Student: The target is 4a-hydroxytetrahydrobiopterin dehydratase from Dothideomycetes, possibly just one domain: MQPKIATGEDENKVKSELEELVSSGWQLDKNEVQVAKTYHLASYRNVKFLSLEIMSRSQLKNHHPVLTTTVSSVTVHWTTHNPPGLTEKDTLMAKYCDNVAEIIGTVDPEESKKCGSAQSQI

The starting binder is a nanobody, with residues numbered sequentially along the chain: QVQLVESGGGLVQAGGSLRLSCAASGITFSLTSMAWYRQDPGKQRALVARIAIDGRTKYDDSVKGRFTISRDNAKNTVHLQMNSLKPEDTAVYYCNAKSLTLEGQYWGQGTQVTVSS

A model of the two together, with the target as the first chain:
Amino acid sequence: MQPKIATGEDENKVKSELEELVSSGWQLDKNEVQVAKTYHLASYRNVKFLSLEIMSRSQLKNHHPVLTTTVSSVTVHWTTHNPPGLTEKDTLMAKYCDNVAEIIGTVDPEESKKCGSAQSQI
Amino acid sequence: QVQLVESGGGLVQAGGSLRLSCAASGITFSLTSMAWYRQDPGKQRALVARIAIDGRTKYDDSVKGRFTISRDNAKNTVHLQMNSLKPEDTAVYYCNAKSLTLEGQYWGQGTQVTVSS
Repeated sequence: MQPKIATGEDENKVKSELEELVSSGWQLDKNEVQVAKTYHLASYRNVKFLSLEIMSRSQLKNHHPVLTTTVSSVTVHWTTHNPPGLTEKDTLMAKYCDNVAEIIGTVDPEESKKCGSAQSQI
Repeated sequence: QVQLVESGGGLVQAGGSLRLSCAASGITFSLTSMAWYRQDPGKQRALVARIAIDGRTKYDDSVKGRFTISRDNAKNTVHLQMNSLKPEDTAVYYCNAKSLTLEGQYWGQGTQVTVSS
């Protein structure tokens, strides 16, 4: 894995954190400048919960992702634009996303398809 | 101050049952994911079961069908019903909490489960 780490970062630390994130399901993009992960949720309520928790933490930390939602999933992308590349801000927020998703509850992709059909769980 | 207090461990013969309980205080329980971990001597703690804030559960493959995690938000408790116990289930079991309202994770002091042949 050859991540493009931003100037001024501790490269060994960020690289080690990225390796942990990849082992937990994060993927580097083809340009190796961002990481992304898709979470599958049991209900649209949980899609909203996860999205709002991520957005609230992003506001607090002044570091913002690209979020894409469907009825049953949230996809999150992290990168840093200034200086450009991957930073510890990205790895810390990615770890936060994993922690919040675990607290809220996630499902396997096959189960999320069933949940989209069974929409009255609220 | 967060406190997690486990109970219900002990000695039981193989095939028997135990029910572990964990009482939580100092935490917003309805916004807290609860779990049970086990620790064997010389090894890292391993997840046994987790229950998310929405009540969805996940289990280690070795305990599926035998163990059931449940939560009671009114009493701020989580339980692990352990059925069809095997000697391999012998370990120290720890209650674990992760909350949306607090940083980090919290652990109880552990309760010993010993399953004799």

Where do they meet?

Tutor: Every structure and binding outcome here is computed rather than measured. The site is mostly helical. Target F49, V100, I103 and I104 offer a hydrophobic surface, with charged E53, R57 and E102 nearby and loop residues A42, G105 and T106 alongside. Edits always refer to the binder, and the baseline is the best design so far.

Student: The first candidate is R50Y, in CDR2. R50 rests against target E102 and forms a salt bridge with it. Is this variant a stronger binder?

Tutor: No, it's predicted to be weaker, and it finds no reliable pose. Tyrosine probably cannot replace arginine's charge pairing.

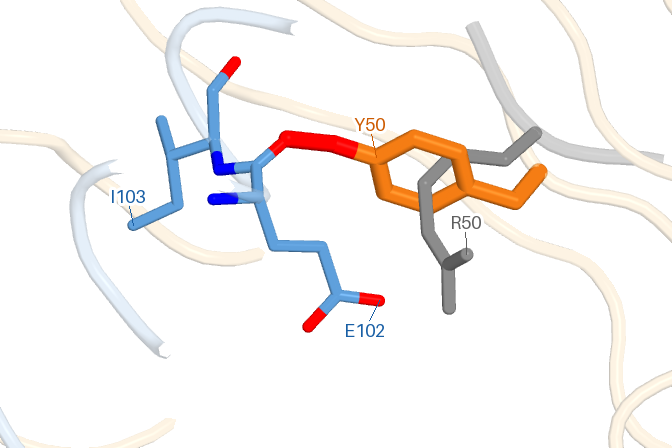
R50Y near target E102 and I103, with the old side chain gray, the new one orange and target residues blue. The close-ups each come from a single predicted structure, whose polar contacts are dashed; the text follows the consensus of the predictions, so the two can differ.

Student: R56, in CDR2, lies against target A42 and V107 and pairs with E111. Does R56S make it bind better?

Tutor: Yes, predicted binding goes up, so this becomes the baseline. Serine only grazes target G105 and T106, but binder D54 gains a backbone hydrogen bond with target I104. Shedding the long side chain may let the loop settle closer.

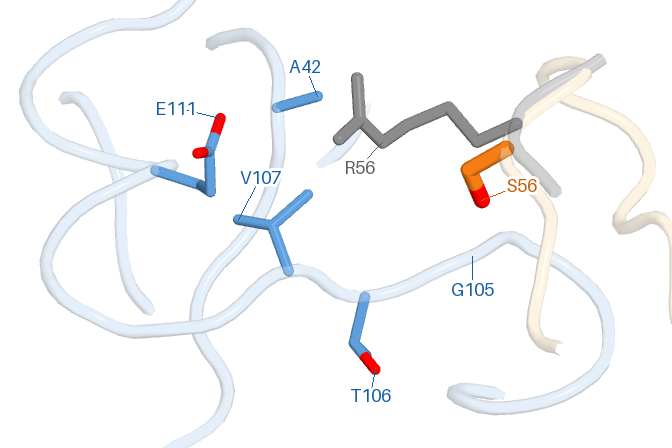
R56S with target A42, G105, T106, V107 and E111.

Student: Next come R50L and I53P. R50 pairs with target E102, while I53, also in CDR2, nestles against target F49, I103 and I104 and bonds backbone to backbone with I103. What's your estimate?

Tutor: They likely impair binding severely, and no convincing pose emerges. Leucine lacks the charge and proline constrains the backbone, so either could be responsible.

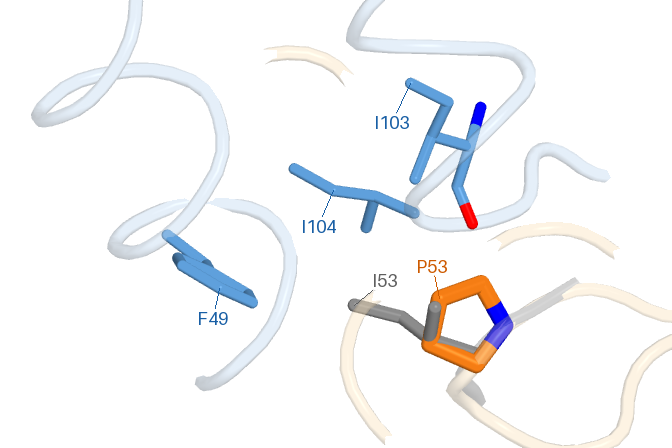
I53P laid onto the earlier design's pose, with target F49, I103 and I104.

Student: I53L alters that same hydrophobic contact, and S99R replaces a CDR3 serine that brushes target I103. Suppose I claim the pair beats the baseline. Do you agree?

Tutor: I disagree; it's predicted to bind far worse. With no dependable pose, the contacts cannot say which edit matters.

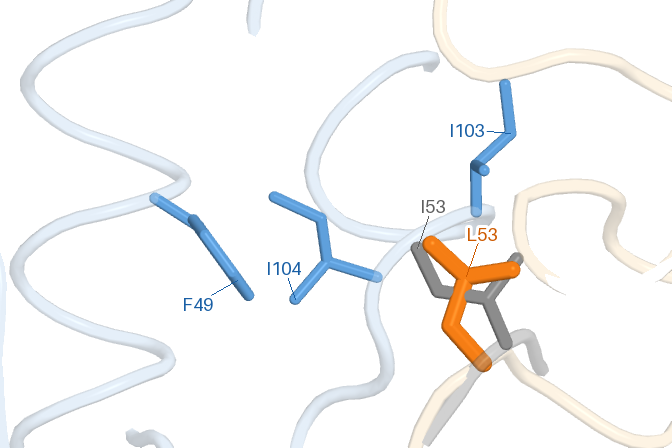
I53L with target F49, I103 and I104.

Student: In CDR3, L100 sits against target F49, V100 and I103, and binder E103 pairs with target R57. Is L100E with E103D a gain, a loss or neutral?

Tutor: A large predicted loss, without a trustworthy pose. Putting a charge against hydrophobic residues is plausibly costly, though the shorter acid at 103 could contribute.

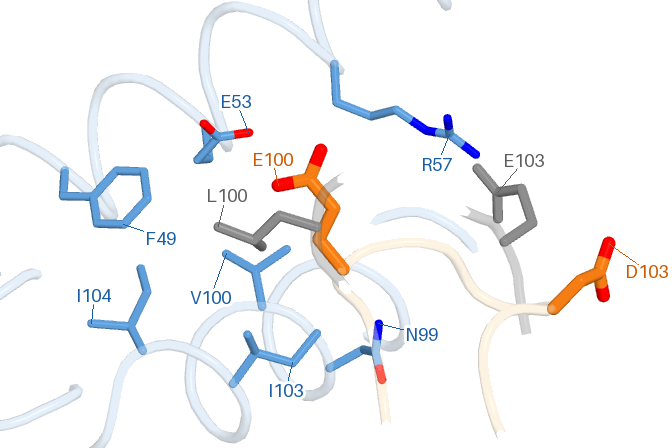
L100E and E103D with target F49, E53, R57, N99, V100, I103 and I104.

Student: L31, in CDR1, lightly touches target F49 and I103. If L31N and E103Y, at the partner of target R57, were the only differences, would binding stay the same?

Tutor: No, it's expected to fall sharply. N31 just grazes target I103, Y103 makes no lasting contact, and binder I53 leaves target F49. Both the lost salt bridge and the thinner hydrophobic cover may matter.

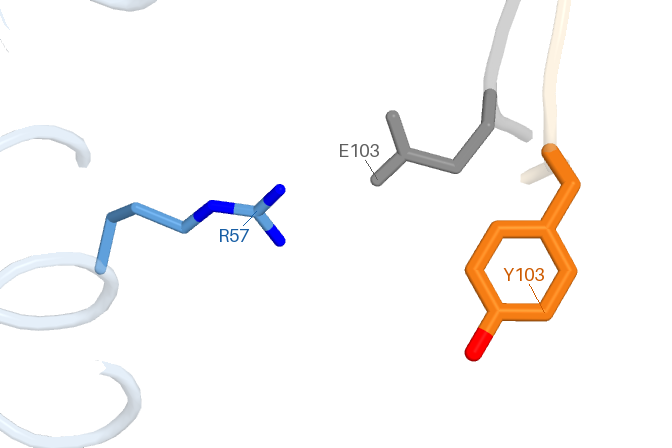
E103Y with target R57.

Student: A52, in CDR2, skims target E102 through G105, and S99 skims I103. Do A52M and S99A give a stronger binder?

Tutor: No, a much weaker one in the prediction, with no settled pose. Methionine may not fit where alanine sits so close, but the edits aren't separated.

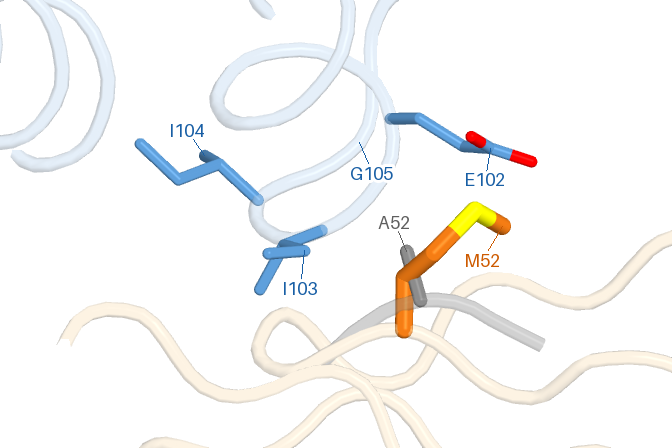
A52M with target E102, I103, I104 and G105.

Student: S56 brushes target G105 and T106. K98, in CDR3, pairs with target E102 and leans on I103. Does S56R with K98R improve binding?

Tutor: No, it's modelled to bind worse. R56 regains target V107 and E111, while R98 keeps lysine's contacts and adds a hydrogen bond to target N99. Since serine already beat arginine at 56, I suspect the reversal. Extra contacts need not mean a better design.

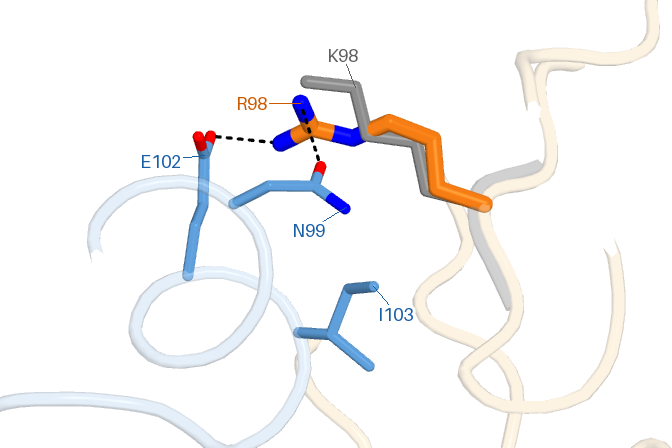
K98R with target N99, E102 and I103.

Student: How would you rate I53W with S56G? I53 covers target F49, I103 and I104, and S56 lies lightly on the target loop.

Tutor: They likely impair binding greatly, and the pose is uncertain. Tryptophan may be too bulky here, and glycine may loosen CDR2.

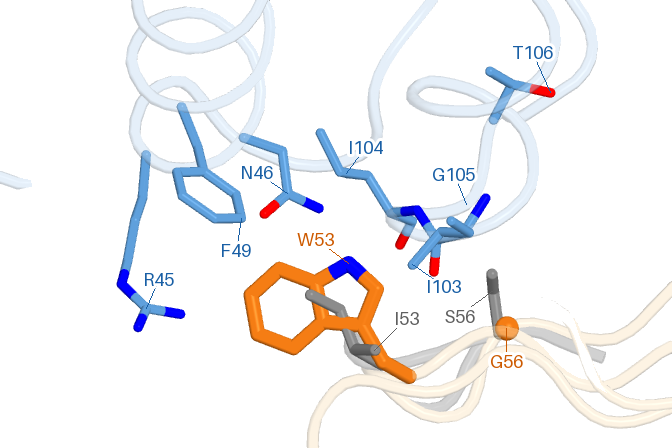
I53W and S56G with target R45, N46, F49, I103, I104, G105 and T106.

Student: S33, in CDR1, touches target I103. D54, in CDR2, hydrogen-bonds to target N46 and the I104 backbone. Would you agree that S33T with D54P beats the baseline?

Tutor: No, it's computed to bind far worse, with no reliable placement. Proline removes the carboxylate and the backbone NH, which could disrupt those bonds. Threonine's share is unknown.

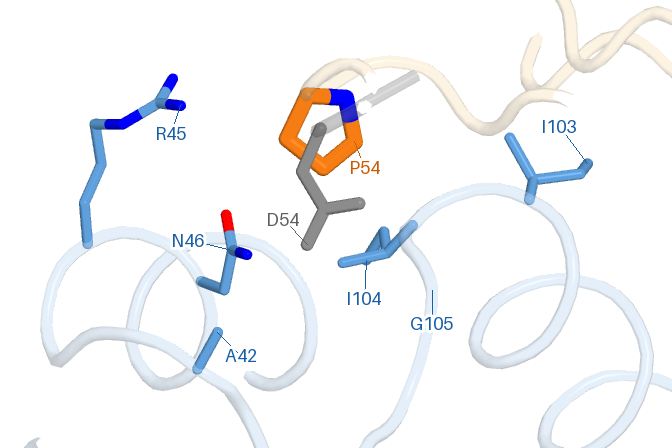
D54P with target A42, R45, N46, I103, I104 and G105.

Student: Take S33L with K98R. Both old residues touch target I103, and K98 also pairs with E102. Gain, loss or neutral?

Tutor: A predicted gain, and both edits enter the baseline. L33 lies against target E102 as well as I103. R98 keeps the salt bridge and reaches target N99, while binder R50 stops packing against E102. Broader hydrophobic cover and the added hydrogen bond could each help; neither is tested alone.

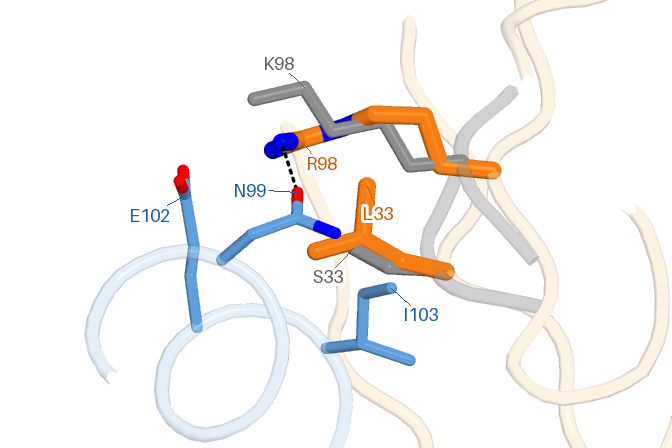
K98R and S33L with target N99, E102 and I103.

Student: L33 covers target E102 and I103. D54 bonds to target N46 and I104 and rests on I104 and G105. With L33V and D54L, would binding hold steady?

Tutor: No, it's predicted to drop steeply, and no firm pose appears. Valine has less reach and leucine has no polar tip, so either could hurt.

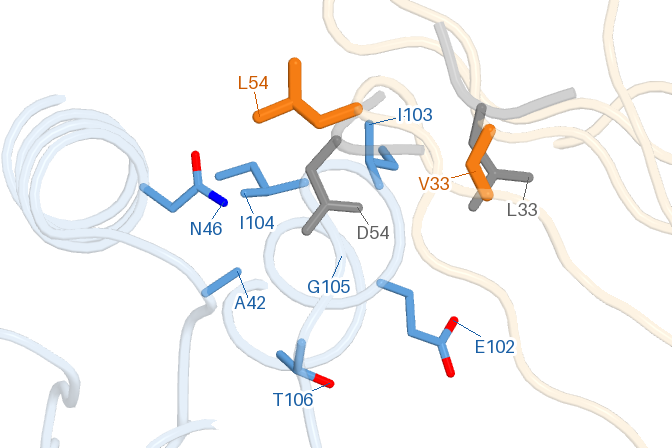
D54L and L33V with target A42, N46, E102, I103, I104, G105 and T106.

Student: S56 grazes target G105 and T106, and L100 meets target F49, V100 and I103. Is the variant with S56L and L100Y stronger?

Tutor: No, it's expected to be far weaker, and its placement is unclear. Both side chains grow, so crowding is a possible cause.

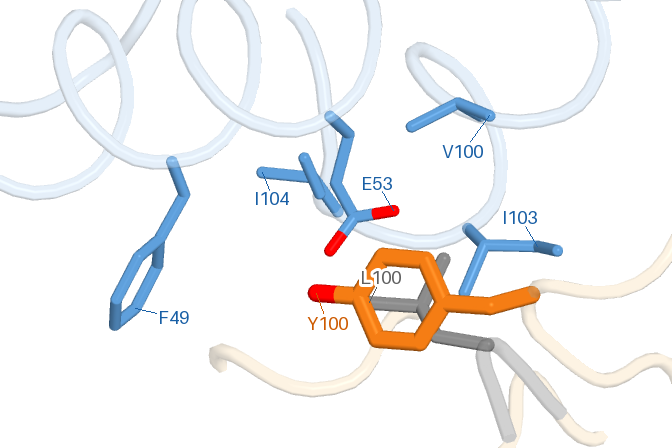
L100Y with target F49, E53, V100, I103 and I104.

Student: R98 engages target N99, E102 and I103, and binder E103 pairs with target R57. Does R98F with E103Q bind better?

Tutor: No, predicted binding is much worse. F98 lies against target N99 and I103, and Q103 against Y96, but both salt bridges vanish. Packing apparently cannot make up for the lost charge pairs.

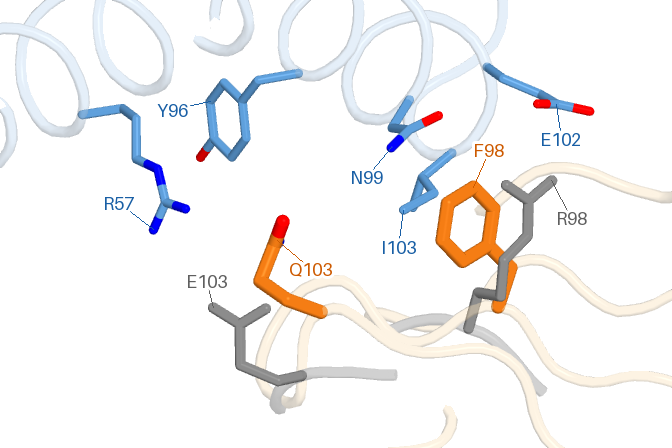
R98F and E103Q with target R57, Y96, N99, E102 and I103.

Student: In CDR3, S99 just reaches target I103, and T101 has no consistent contact. What do you expect from S99R with T101G?

Tutor: They likely improve binding, and both join the baseline. R99 still only brushes target I103, and G101 grazes target E53. Binder L100 shifts off target V100 onto E53 and I104, while binder I53 leaves target F49. Glycine may let the loop reseat, or arginine may suit the nearby acids; neither is isolated.

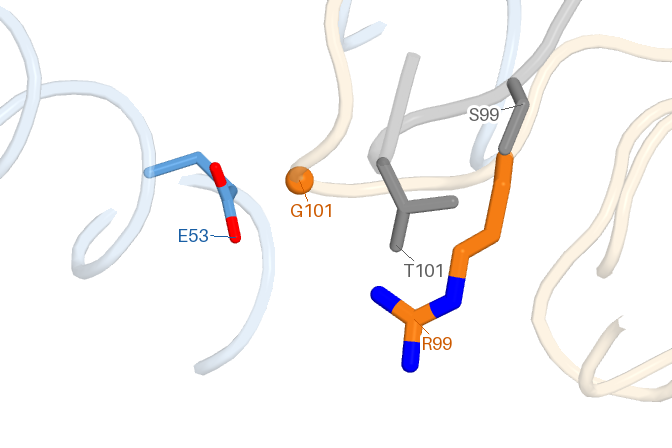
S99R and T101G with target E53.

Student: Now E103D comes alone, shortening the partner of target R57. I claim it beats the baseline. Agreed?

Tutor: No, it's predicted to be about equal, so E103 stays. Aspartate keeps the salt bridge, suggesting that charge matters more than length. That points to L100E in the earlier pair, although the baseline has changed since.

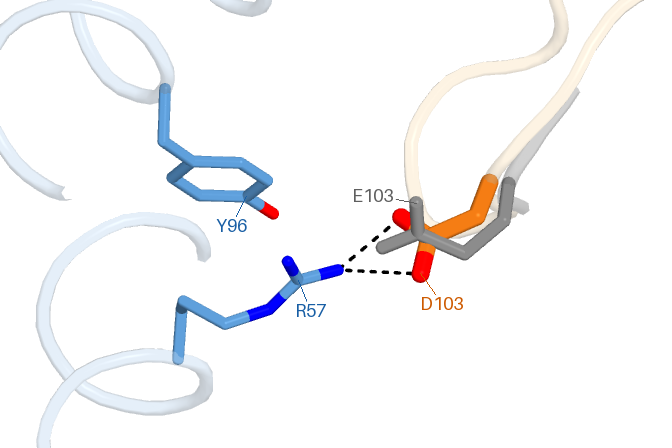
E103D with target R57 and Y96.

Student: D54 currently rests on target I104 and G105, with a backbone hydrogen bond to I104. How would you label D54G?

Tutor: As a large predicted loss. The backbone bond survives, but the packing goes. Aspartate's side chain probably supplies a close fit and may steady the loop.

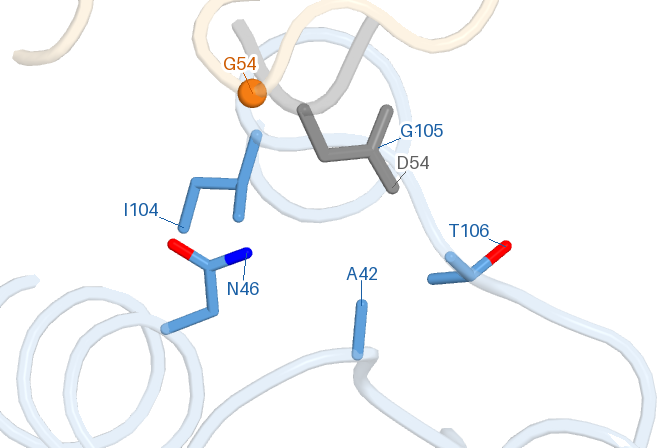
D54G with target A42, N46, I104, G105 and T106.

Student: I53 lies on target I103 and I104 and bonds to the I103 backbone. R98 now only leans on I103. Would I53L with R98K leave binding unchanged?

Tutor: No, it's modelled to decrease greatly. Both positions keep their contacts, though binder D54 stops packing on target I104, so the contacts explain little. Both candidates containing I53L fare badly, hinting that isoleucine's branching matters, but R98K may contribute.

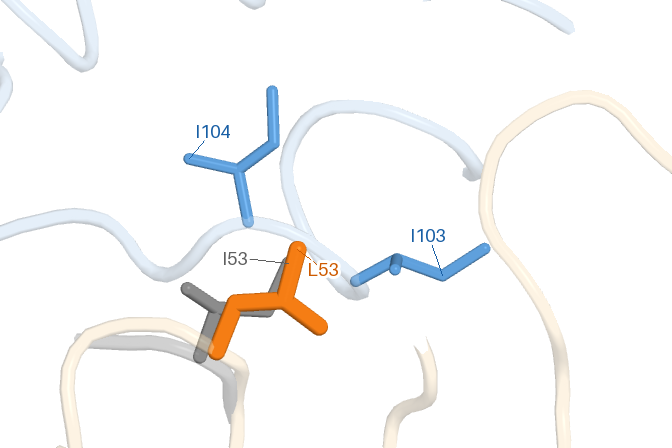
I53L with target I103 and I104.

Student: D54E lengthens the acid that sits against target I104 and G105. Is that a stronger binder?

Tutor: No, it's predicted to be weaker. E54 keeps the backbone bond and touches target G105, but loses its packing on I104, and binder L31 leaves target F49. With glycine also worse, aspartate's particular size seems to matter.

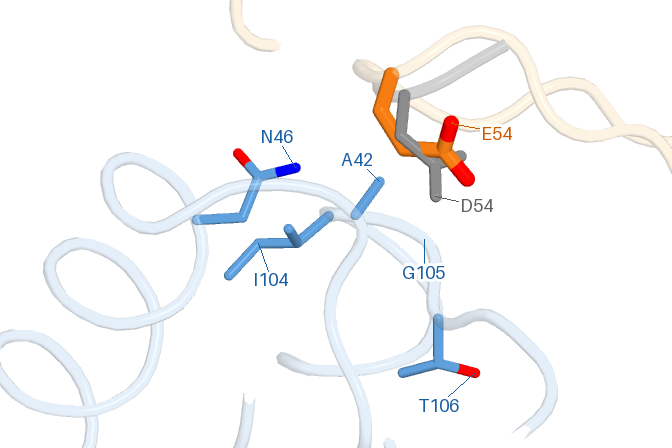
D54E with target A42, N46, I104, G105 and T106.

Student: Which design is best overall?

Tutor: The one carrying S33L, R56S, K98R, S99R and T101G. It's predicted to bind far better than the start, with moderate confidence in the interface: QVQLVESGGGLVQAGGSLRLSCAASGITFSLTLMAWYRQDPGKQRALVARIAIDGSTKYDDSVKGRFTISRDNAKNTVHLQMNSLKPEDTAVYYCNARRLGLEGQYWGQGTQVTVSS

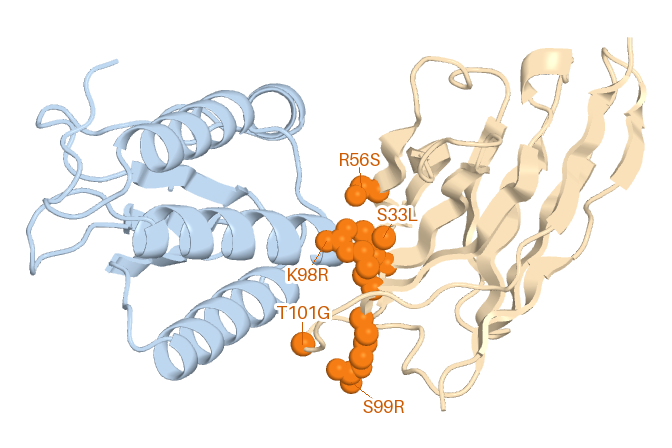
The final complex, with the target pale blue, the binder pale orange and side chains that differ from the start as orange spheres.

Student: So what does this target want from a binder?

Tutor: The predictions favor aliphatic side chains over target F49, I103 and I104, supplied by binder L31, L33, I53 and L100, with R98 also leaning on I103. In CDR2, I53 and D54 make backbone bonds to target I103 and I104, and aspartate is preferred at 54. Around that core, they favor arginine at 50 for target E102 and either acid at 103 for target R57. Serine beats arginine at 56, and R99 with G101 helps as a pair.

They disfavor losing those charge pairs, or shrinking or lengthening D54. On the less direct evidence of paired edits, they also argue against proline at 53 or 54, replacing I53, bulk at 52, and a charged or aromatic residue at 100.